# Design review: an antibody Fv against Actinomycetes glutaredoxin

Target glutaredoxin (residues unprefixed): MGEIVVYSADWCGDCRRAKAWFRENGVPFTEVDVEHDEVARERAVGIAGGRKNIPVVVLADGTVLVEPTNTQLASAIAVEG

Starting Fv (heavy chain H:, light chain L:, each numbered sequentially): VH: QVQLQESGPGLVKPSETLSLTCTVSGFSTSFGAWHWVRQAPGKGLEWLGVIKHFGSTYYNTPFTSRLTISVDTSKNQFSLKLSSVTAADTAVYYCARQGKGDDIHWGQGTLVTVSS VL: EIVLTQSPDFQSVTPKEKVTITCRASQSVLNYLHWYQQKPDQSPKLLIKHASELMSGIPSRFSGSGSGTDFTLTINSLEAEDAATYYCQQIWTDAWTFGQGTKLEIK

Computed backbone of the complex, before any changes:
Amino acid sequence: MGEIVVYSADWCGDCRRAKAWFRENGVPFTEVDVEHDEVARERAVGIAGGRKNIPVVVLADGTVLVEPTNTQLASAIAVEG
Amino acid sequence: QVQLQESGPGLVKPSETLSLTCTVSGFSTSFGAWHWVRQAPGKGLEWLGVIKHFGSTYYNTPFTSRLTISVDTSKNQFSLKLSSVTAADTAVYYCARQGKGDDIHWGQGTLVTVSS
Amino acid sequence: EIVLTQSPDFQSVTPKEKVTITCRASQSVLNYLHWYQQKPDQSPKLLIKHASELMSGIPSRFSGSGSGTDFTLTINSLEAEDAATYYCQQIWTDAWTFGQGTKLEIK
């Protein structure tokens, strides 16, 4: 079972946009709150190669997207809208 | 629990730079999104801009050439600088934070008057 | 830019009557719309978050509804203390926008 993980925080507009795109396209994902979980926050930075930006999206195949646009999400998942 | 307090000069001369500081307690400015909003006398609320995680900034389009928002994590403060002010910049200035569950935490506001 | 347009701009109302204020967004903001009350010389006070979630301490005569582009704030049985200016705010994007405001006065 492929699992997409989104590292996010509530105040983050780019996080809201990315999650909304997944929901609108029927793509399941797991959300990880990085504001209240320091271990998760450090993991997200490590996954992003030291970048501290969110959202960090990890695709089922291990592809990492940092602050992706909806176009970038669509290209990475090959979803036709 | 999170508290925001604006500070700075209440009077600024035309053409000079308006400079305000928001002092934050109850949460670290090293993470999150930190906004400035203003309200001219008798007018509506006007969003100025935000500085968020790791120094990324977004400014309202009319202000992009005059506005700088910055953060000083060592003092737990974030700041606004608005250059080349005119009487049209007279307003109450608020700092604000988007918190957990999308609650918005507002400062008390500080009136800045632009006058000679 | 997401533009929020409120209606009406101004309304003079009799106590105990129902008041409806609308907010229309230029594009969908899902449920990421907040309502504020502001009295003279005060900071905006958050009444309703996410279109319909009444904040703690706000009287139950206030309610909100809508999603997407069309939103409504309702005051059932207006009280004198409700005389204020009301603003909608979208927080869908990091670049907030506010409606132009609706001023309520008591007859």

All structures and outcomes here are computed predictions, judged at the binding interface, and none is measured.

## H:Q98F + L:W92F

In the starting design, our first incumbent, H:Q98 rests against W11. L:W92 lies against R16, R17 and A20, and its backbone hydrogen-bonds to R16.

Adding these swaps is predicted to make binding far weaker. No reliable binding arrangement emerges, so contacts cannot tell us which swap is responsible.

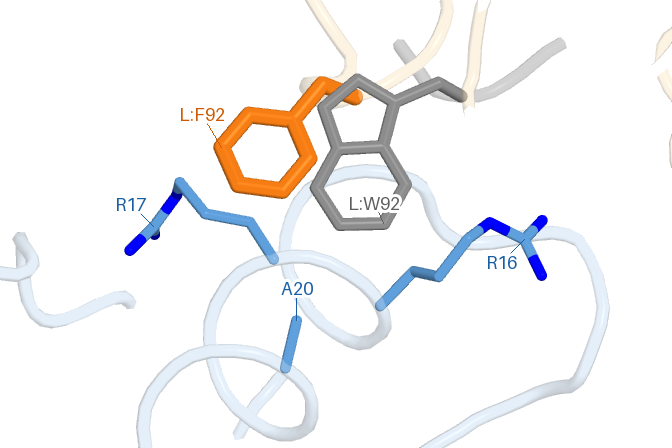
L:W92F beside R16, R17 and A20, with the old side chain gray, the new one orange and target residues blue. Each close-up shows one of several predicted models, with close polar atoms joined by dashes; the text counts only contacts that most of the models share.

## H:A33M + H:F54N

H:A33, in CDR-H1, touches W11, while H:F54, in CDR-H2, leans on the target's K52.

Our calculations indicate that the pair disfavors complex formation. H:M33 still meets W11, but H:K52 loses its contact with that ring, and H:N54 only grazes N53. Methionine may crowd the space around W11, or asparagine may offer too little surface to replace phenylalanine.

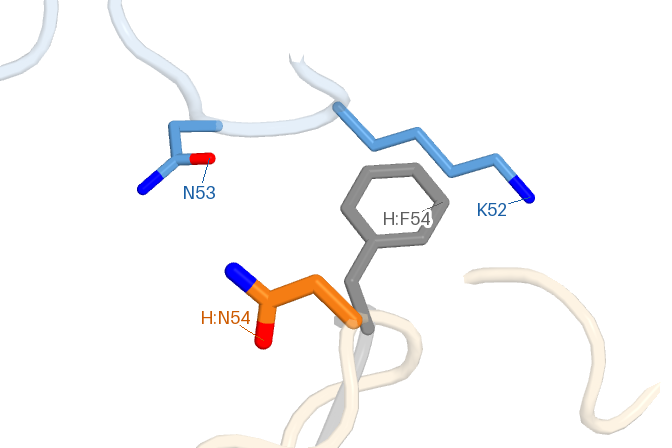
H:F54N with the target's K52 and N53.

## H:A33I + L:W92L

This candidate puts a branched side chain at H:A33, next to W11, and replaces the CDR-L3 tryptophan covering R16, R17 and A20 with leucine.

Applied to the incumbent, the pair strongly disfavors predicted binding, and the complex cannot be modelled with confidence. Both candidates lacking L:W92 fare this way, suggesting that its broad ring matters on the target helix, although each carries a second swap.

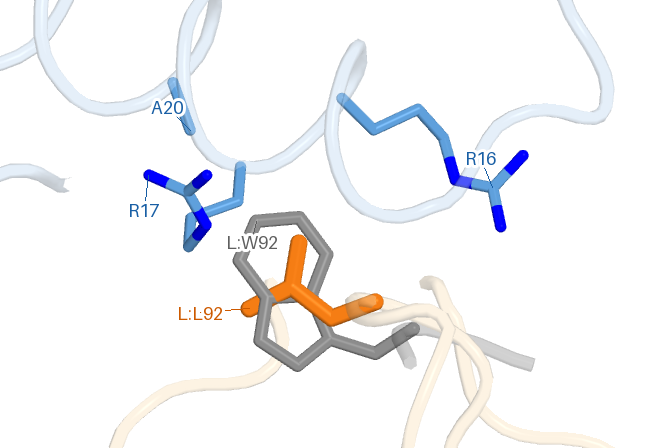
L:W92L with R16, R17 and A20.

## H:G32M + L:I91L

H:G32, in CDR-H1, only brushes W11. L:I91, in CDR-L3, hydrogen-bonds to R16 through its backbone.

These swaps are expected to weaken binding greatly. The Fv finds no convincing placement on the target. Methionine may not fit where glycine sat, but there are no dependable contacts to check that idea against.

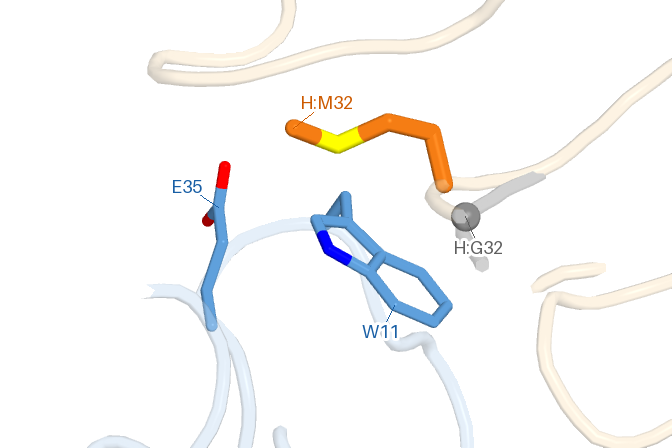
H:G32M with W11 and E35.

## H:A33G

This swap removes the methyl group with which H:A33 meets W11.

The calculations indicate that it favors complex formation, and the candidate becomes the incumbent. H:G33 hardly reaches W11, but H:S56 gains a hydrogen bond to E67, and H:Q98 gains one to the W11 backbone. Meanwhile H:F27 leaves E35, H:F31 leaves W11, and the salt bridge from H:R97 to E35 opens. Such scattered changes suggest that the benefit comes from the Fv settling differently on the target.

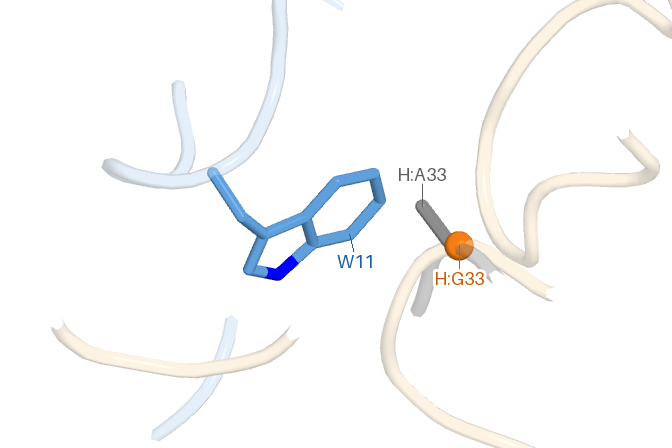
H:A33G beside W11.

## H:S56H

In the new incumbent, H:S56 of CDR-H2 hydrogen-bonds to E67 through both its backbone and its hydroxyl.

Histidine here disfavors modelled binding. It lies against E67 without either bond, and L:W92 loses contact with R17. The small serine probably reaches the carboxylate in a geometry that the bulkier ring cannot reproduce.

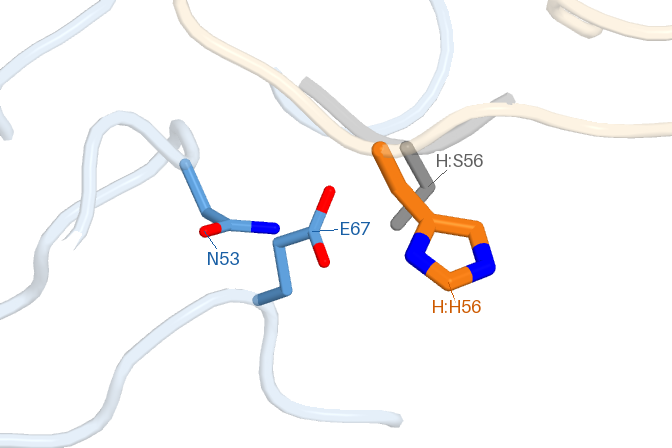
H:S56H with N53 and E67.

## H:F54Y + H:Y58S

H:F54 now contacts R41, V45, K52 and I54, with a backbone-to-backbone hydrogen bond to I54. H:Y58, also in CDR-H2, touches D14 and hydrogen-bonds to it.

Adding both swaps is predicted to tighten binding, and they are carried forward. H:Y54 sits against K52, N53 and E67 and hydrogen-bonds to E67, while H:S58 makes no lasting contact. H:F27 returns to E35, and H:F31 gains A9 and W11. Hydrogen bonds from H:G55 to K52, H:S56 to E67 and H:Q98 to W11 are lost.

Tyrosine plausibly suits this polar patch by pairing a ring with a donor for the carboxylate, though the smaller residue at H:58 may also contribute.

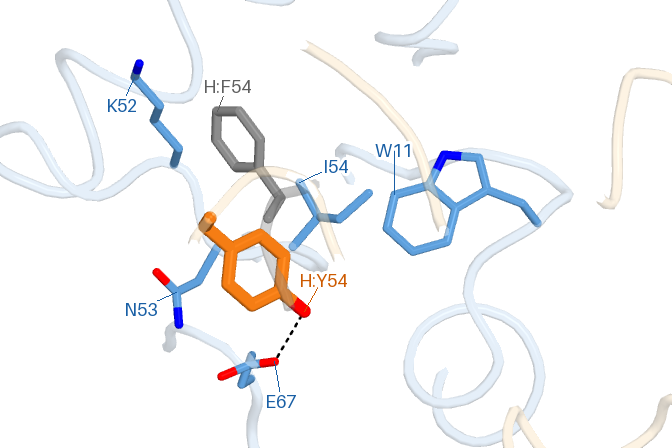
H:F54Y near K52, N53, I54 and E67, with the old binder laid onto the new pose.

## H:G101S + L:I91L

Both residues engage the target through backbone hydrogen bonds, H:G101 of CDR-H3 with D10 and L:I91 with R16.

Our calculations indicate that the pair disfavors complex formation. Both bonds survive, so the local contacts do not explain the result. Farther away, H:F27 and H:R97 lose E35, and H:H53 loses its bond to the K52 backbone. Those losses may outweigh new bonds from H:Y54 to I54 and from H:Q98 to W11.

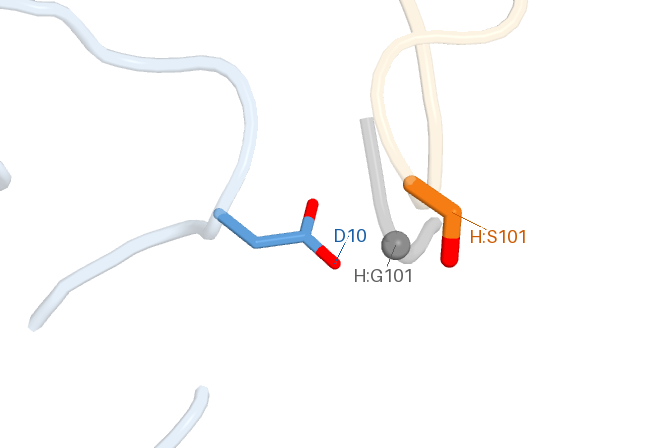
H:G101S beside D10.

## H:F31T + H:H53P

H:F31, in CDR-H1, spans A9, W11, V34, E35 and R41. H:H53, in CDR-H2, contacts W11 and K52 and hydrogen-bonds to the K52 backbone.

Applied to the incumbent, these swaps heavily disfavor predicted binding. H:T31 keeps only E35, and H:P53 scarcely reaches K52. H:Y54 gains R41 but loses N53 and its bond to E67, while H:D102 forms a salt bridge with R16. Removing two rings from around W11 is the likely cost, and proline may also distort the loop.

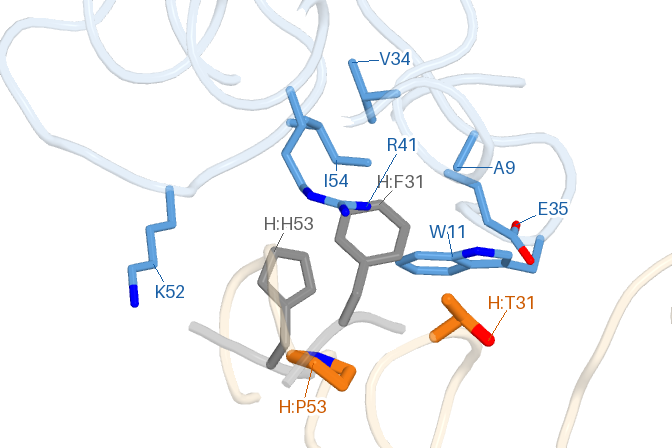
H:F31T + H:H53P among A9, W11, V34, E35, R41 and K52.

## H:G33A

H:G33 makes only glancing contact with W11, and this swap restores the starting alanine.

Adding the methyl group should leave predicted binding about the same, so the incumbent keeps glycine. H:A33 rests on W11 again, while H:K52 loses its salt bridge to D14, and the two effects may cancel. Glycine's earlier advantage seems to depend on the surrounding residues, since CDR-H2 has changed in the meantime.

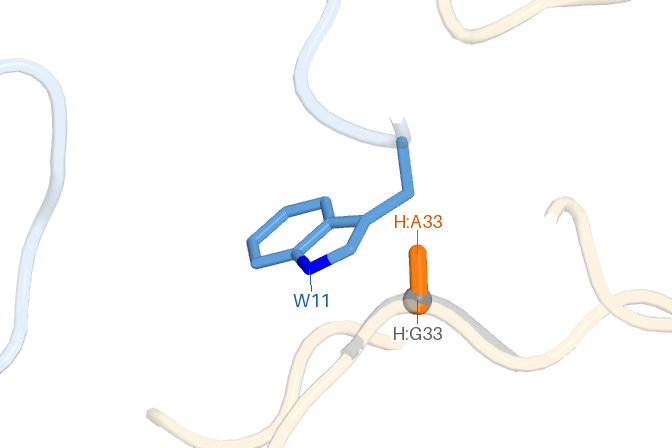
H:G33A beside W11.

## H:F27R + H:F31D

Two CDR-H1 phenylalanines become charged: H:F27, which lies against E35, and H:F31, which covers A9, W11, V34, E35 and R41.

The calculations indicate that this strongly disfavors complex formation. H:R27 forms a salt bridge with E35, but H:D31 gives up the ring's packing and puts a negative charge near that same glutamate. H:Y54 gains W11 and I54, while H:H53 loses its bond to K52, L:W92 loses R17, and L:D94 loses a salt bridge to R16. Lost packing and repulsion at H:31 probably dominate, though neither swap is tested alone.

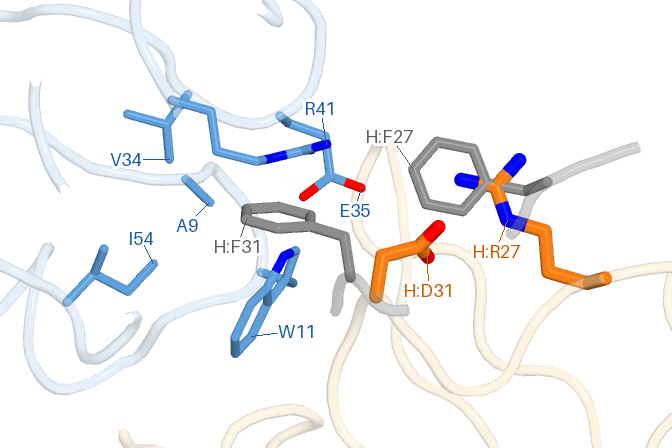
H:F27R + H:F31D among A9, W11, V34, E35 and R41.

## H:Q98A + H:D102N

Within CDR-H3, H:Q98 rests on W11. H:D102, salt-bridged to R16 in the starting design, now only skims D10 and R16.

Applied to the incumbent, the pair favors modelled binding, and both swaps are kept. H:A98 still contacts W11, while H:N102 lies against D10 and hydrogen-bonds to its backbone. A neutral amide probably approaches the acidic D10 more easily than aspartate does, and alanine seems sufficient for the W11 contact. Their separate contributions are unknown.

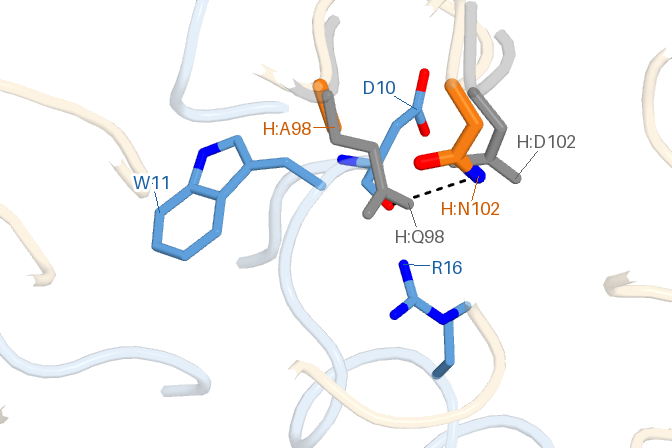
H:Q98A + H:D102N with D10, W11 and R16.

## L:D94T

L:D94, in CDR-L3, hydrogen-bonds to the G13 backbone and forms a salt bridge with R16, but it also sits near the like-charged D14.

Threonine is expected to make little difference to binding, and the incumbent stands. L:T94 retains the bond to G13. Removing the charge sheds an attraction and a repulsion together, which plausibly balance.

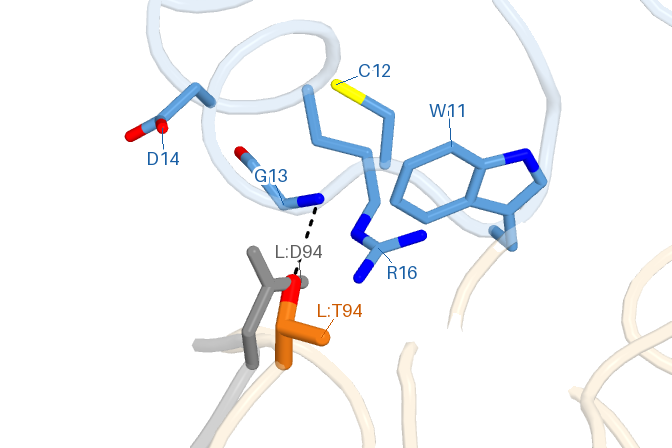
L:D94T near G13, D14 and R16.

## H:A98Q + L:T93E

H:A98, against W11, returns to glutamine. L:T93, at the fringe of R16, becomes glutamate.

Our calculations indicate that the pair disfavors complex formation. H:Q98 still touches W11, L:E93 forms no salt bridge with R16, and H:N102 loses its bond to the D10 backbone. The longer glutamine may displace its loop neighbor, but a cost from the unpaired glutamate cannot be excluded.

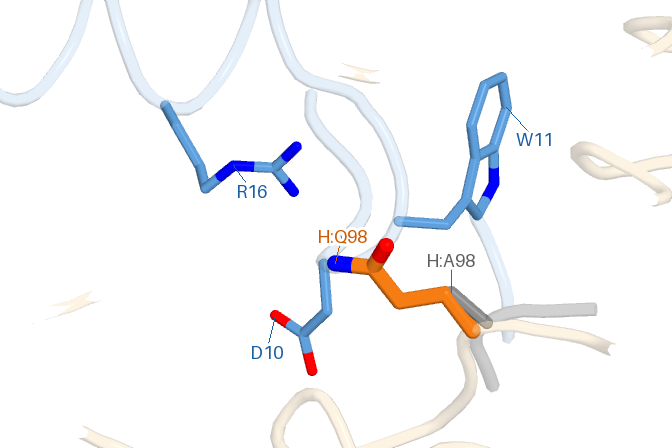
H:A98Q with D10, W11 and R16.

## H:Y54L

H:Y54 lies across K52, N53 and E67 and hydrogen-bonds to E67.

Applied alone to the incumbent, leucine sharply disfavors predicted binding. H:L54 keeps only K52, and new contacts of H:F31 with I54 and H:H53 with N53 do not compensate. Leucine lacks both the flat ring and the hydroxyl, which likely let tyrosine span this patch.

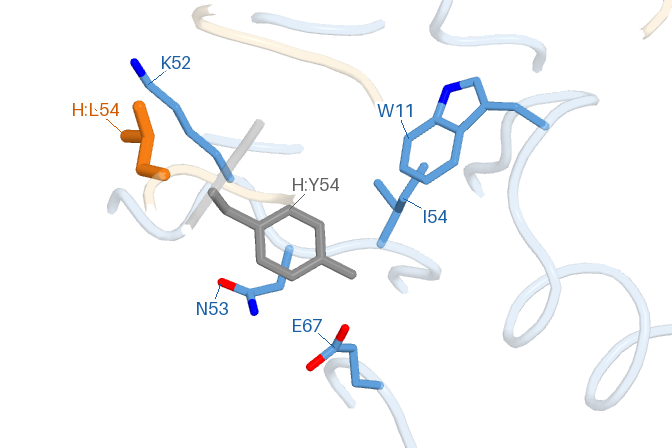
H:Y54L near K52, N53, I54 and E67.

## H:A33G + H:F54Y + H:Y58S + H:Q98A + H:D102N

The best design overall carries these five swaps and an unchanged light chain. Its predicted binding is far better than that of the start, and its interface is modelled with confidence.

Final Fv: VH: QVQLQESGPGLVKPSETLSLTCTVSGFSTSFGGWHWVRQAPGKGLEWLGVIKHYGSTSYNTPFTSRLTISVDTSKNQFSLKLSSVTAADTAVYYCARAGKGNDIHWGQGTLVTVSS VL: EIVLTQSPDFQSVTPKEKVTITCRASQSVLNYLHWYQQKPDQSPKLLIKHASELMSGIPSRFSGSGSGTDFTLTINSLEAEDAATYYCQQIWTDAWTFGQGTKLEIK

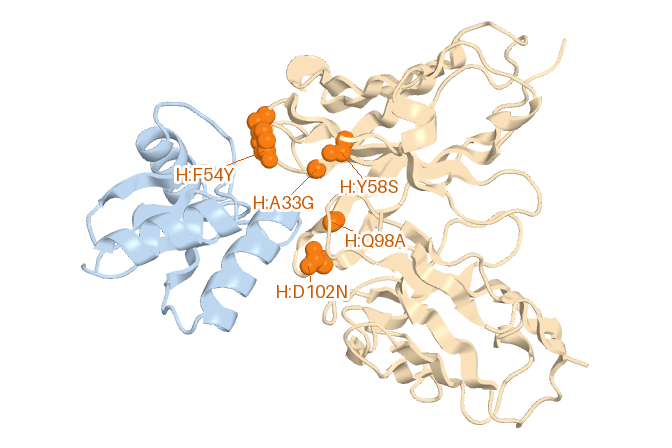
The whole final complex, with the target pale blue, the binder pale orange and side chains that differ from the start as orange spheres.

The predictions favor a binder that surrounds W11 with H:F31, H:K52, H:H53 and H:A98. Rings suit H:31 and H:53, glycine or alanine suits H:33, and alanine at H:98 does well alongside a neutral amide at H:102, facing D10. The clearest single preference is for tyrosine over leucine at H:54, where a ring and a hydroxyl can engage K52, N53 and E67.

Around that center, the favored design pairs positive side chains with target acids, H:K52 with D14 and H:R97 with E35. On the helix bearing R16 and R17 it keeps the broad L:W92, while L:94 accepts aspartate or threonine as a partner for the G13 backbone.

The predictions argue against dropping the ring at H:54. On the less certain evidence of paired swaps, they also discourage a small polar or acidic residue at H:31, proline at H:53, bulk at H:32, H:33 or H:98, leucine at L:91 and a smaller side chain at L:92.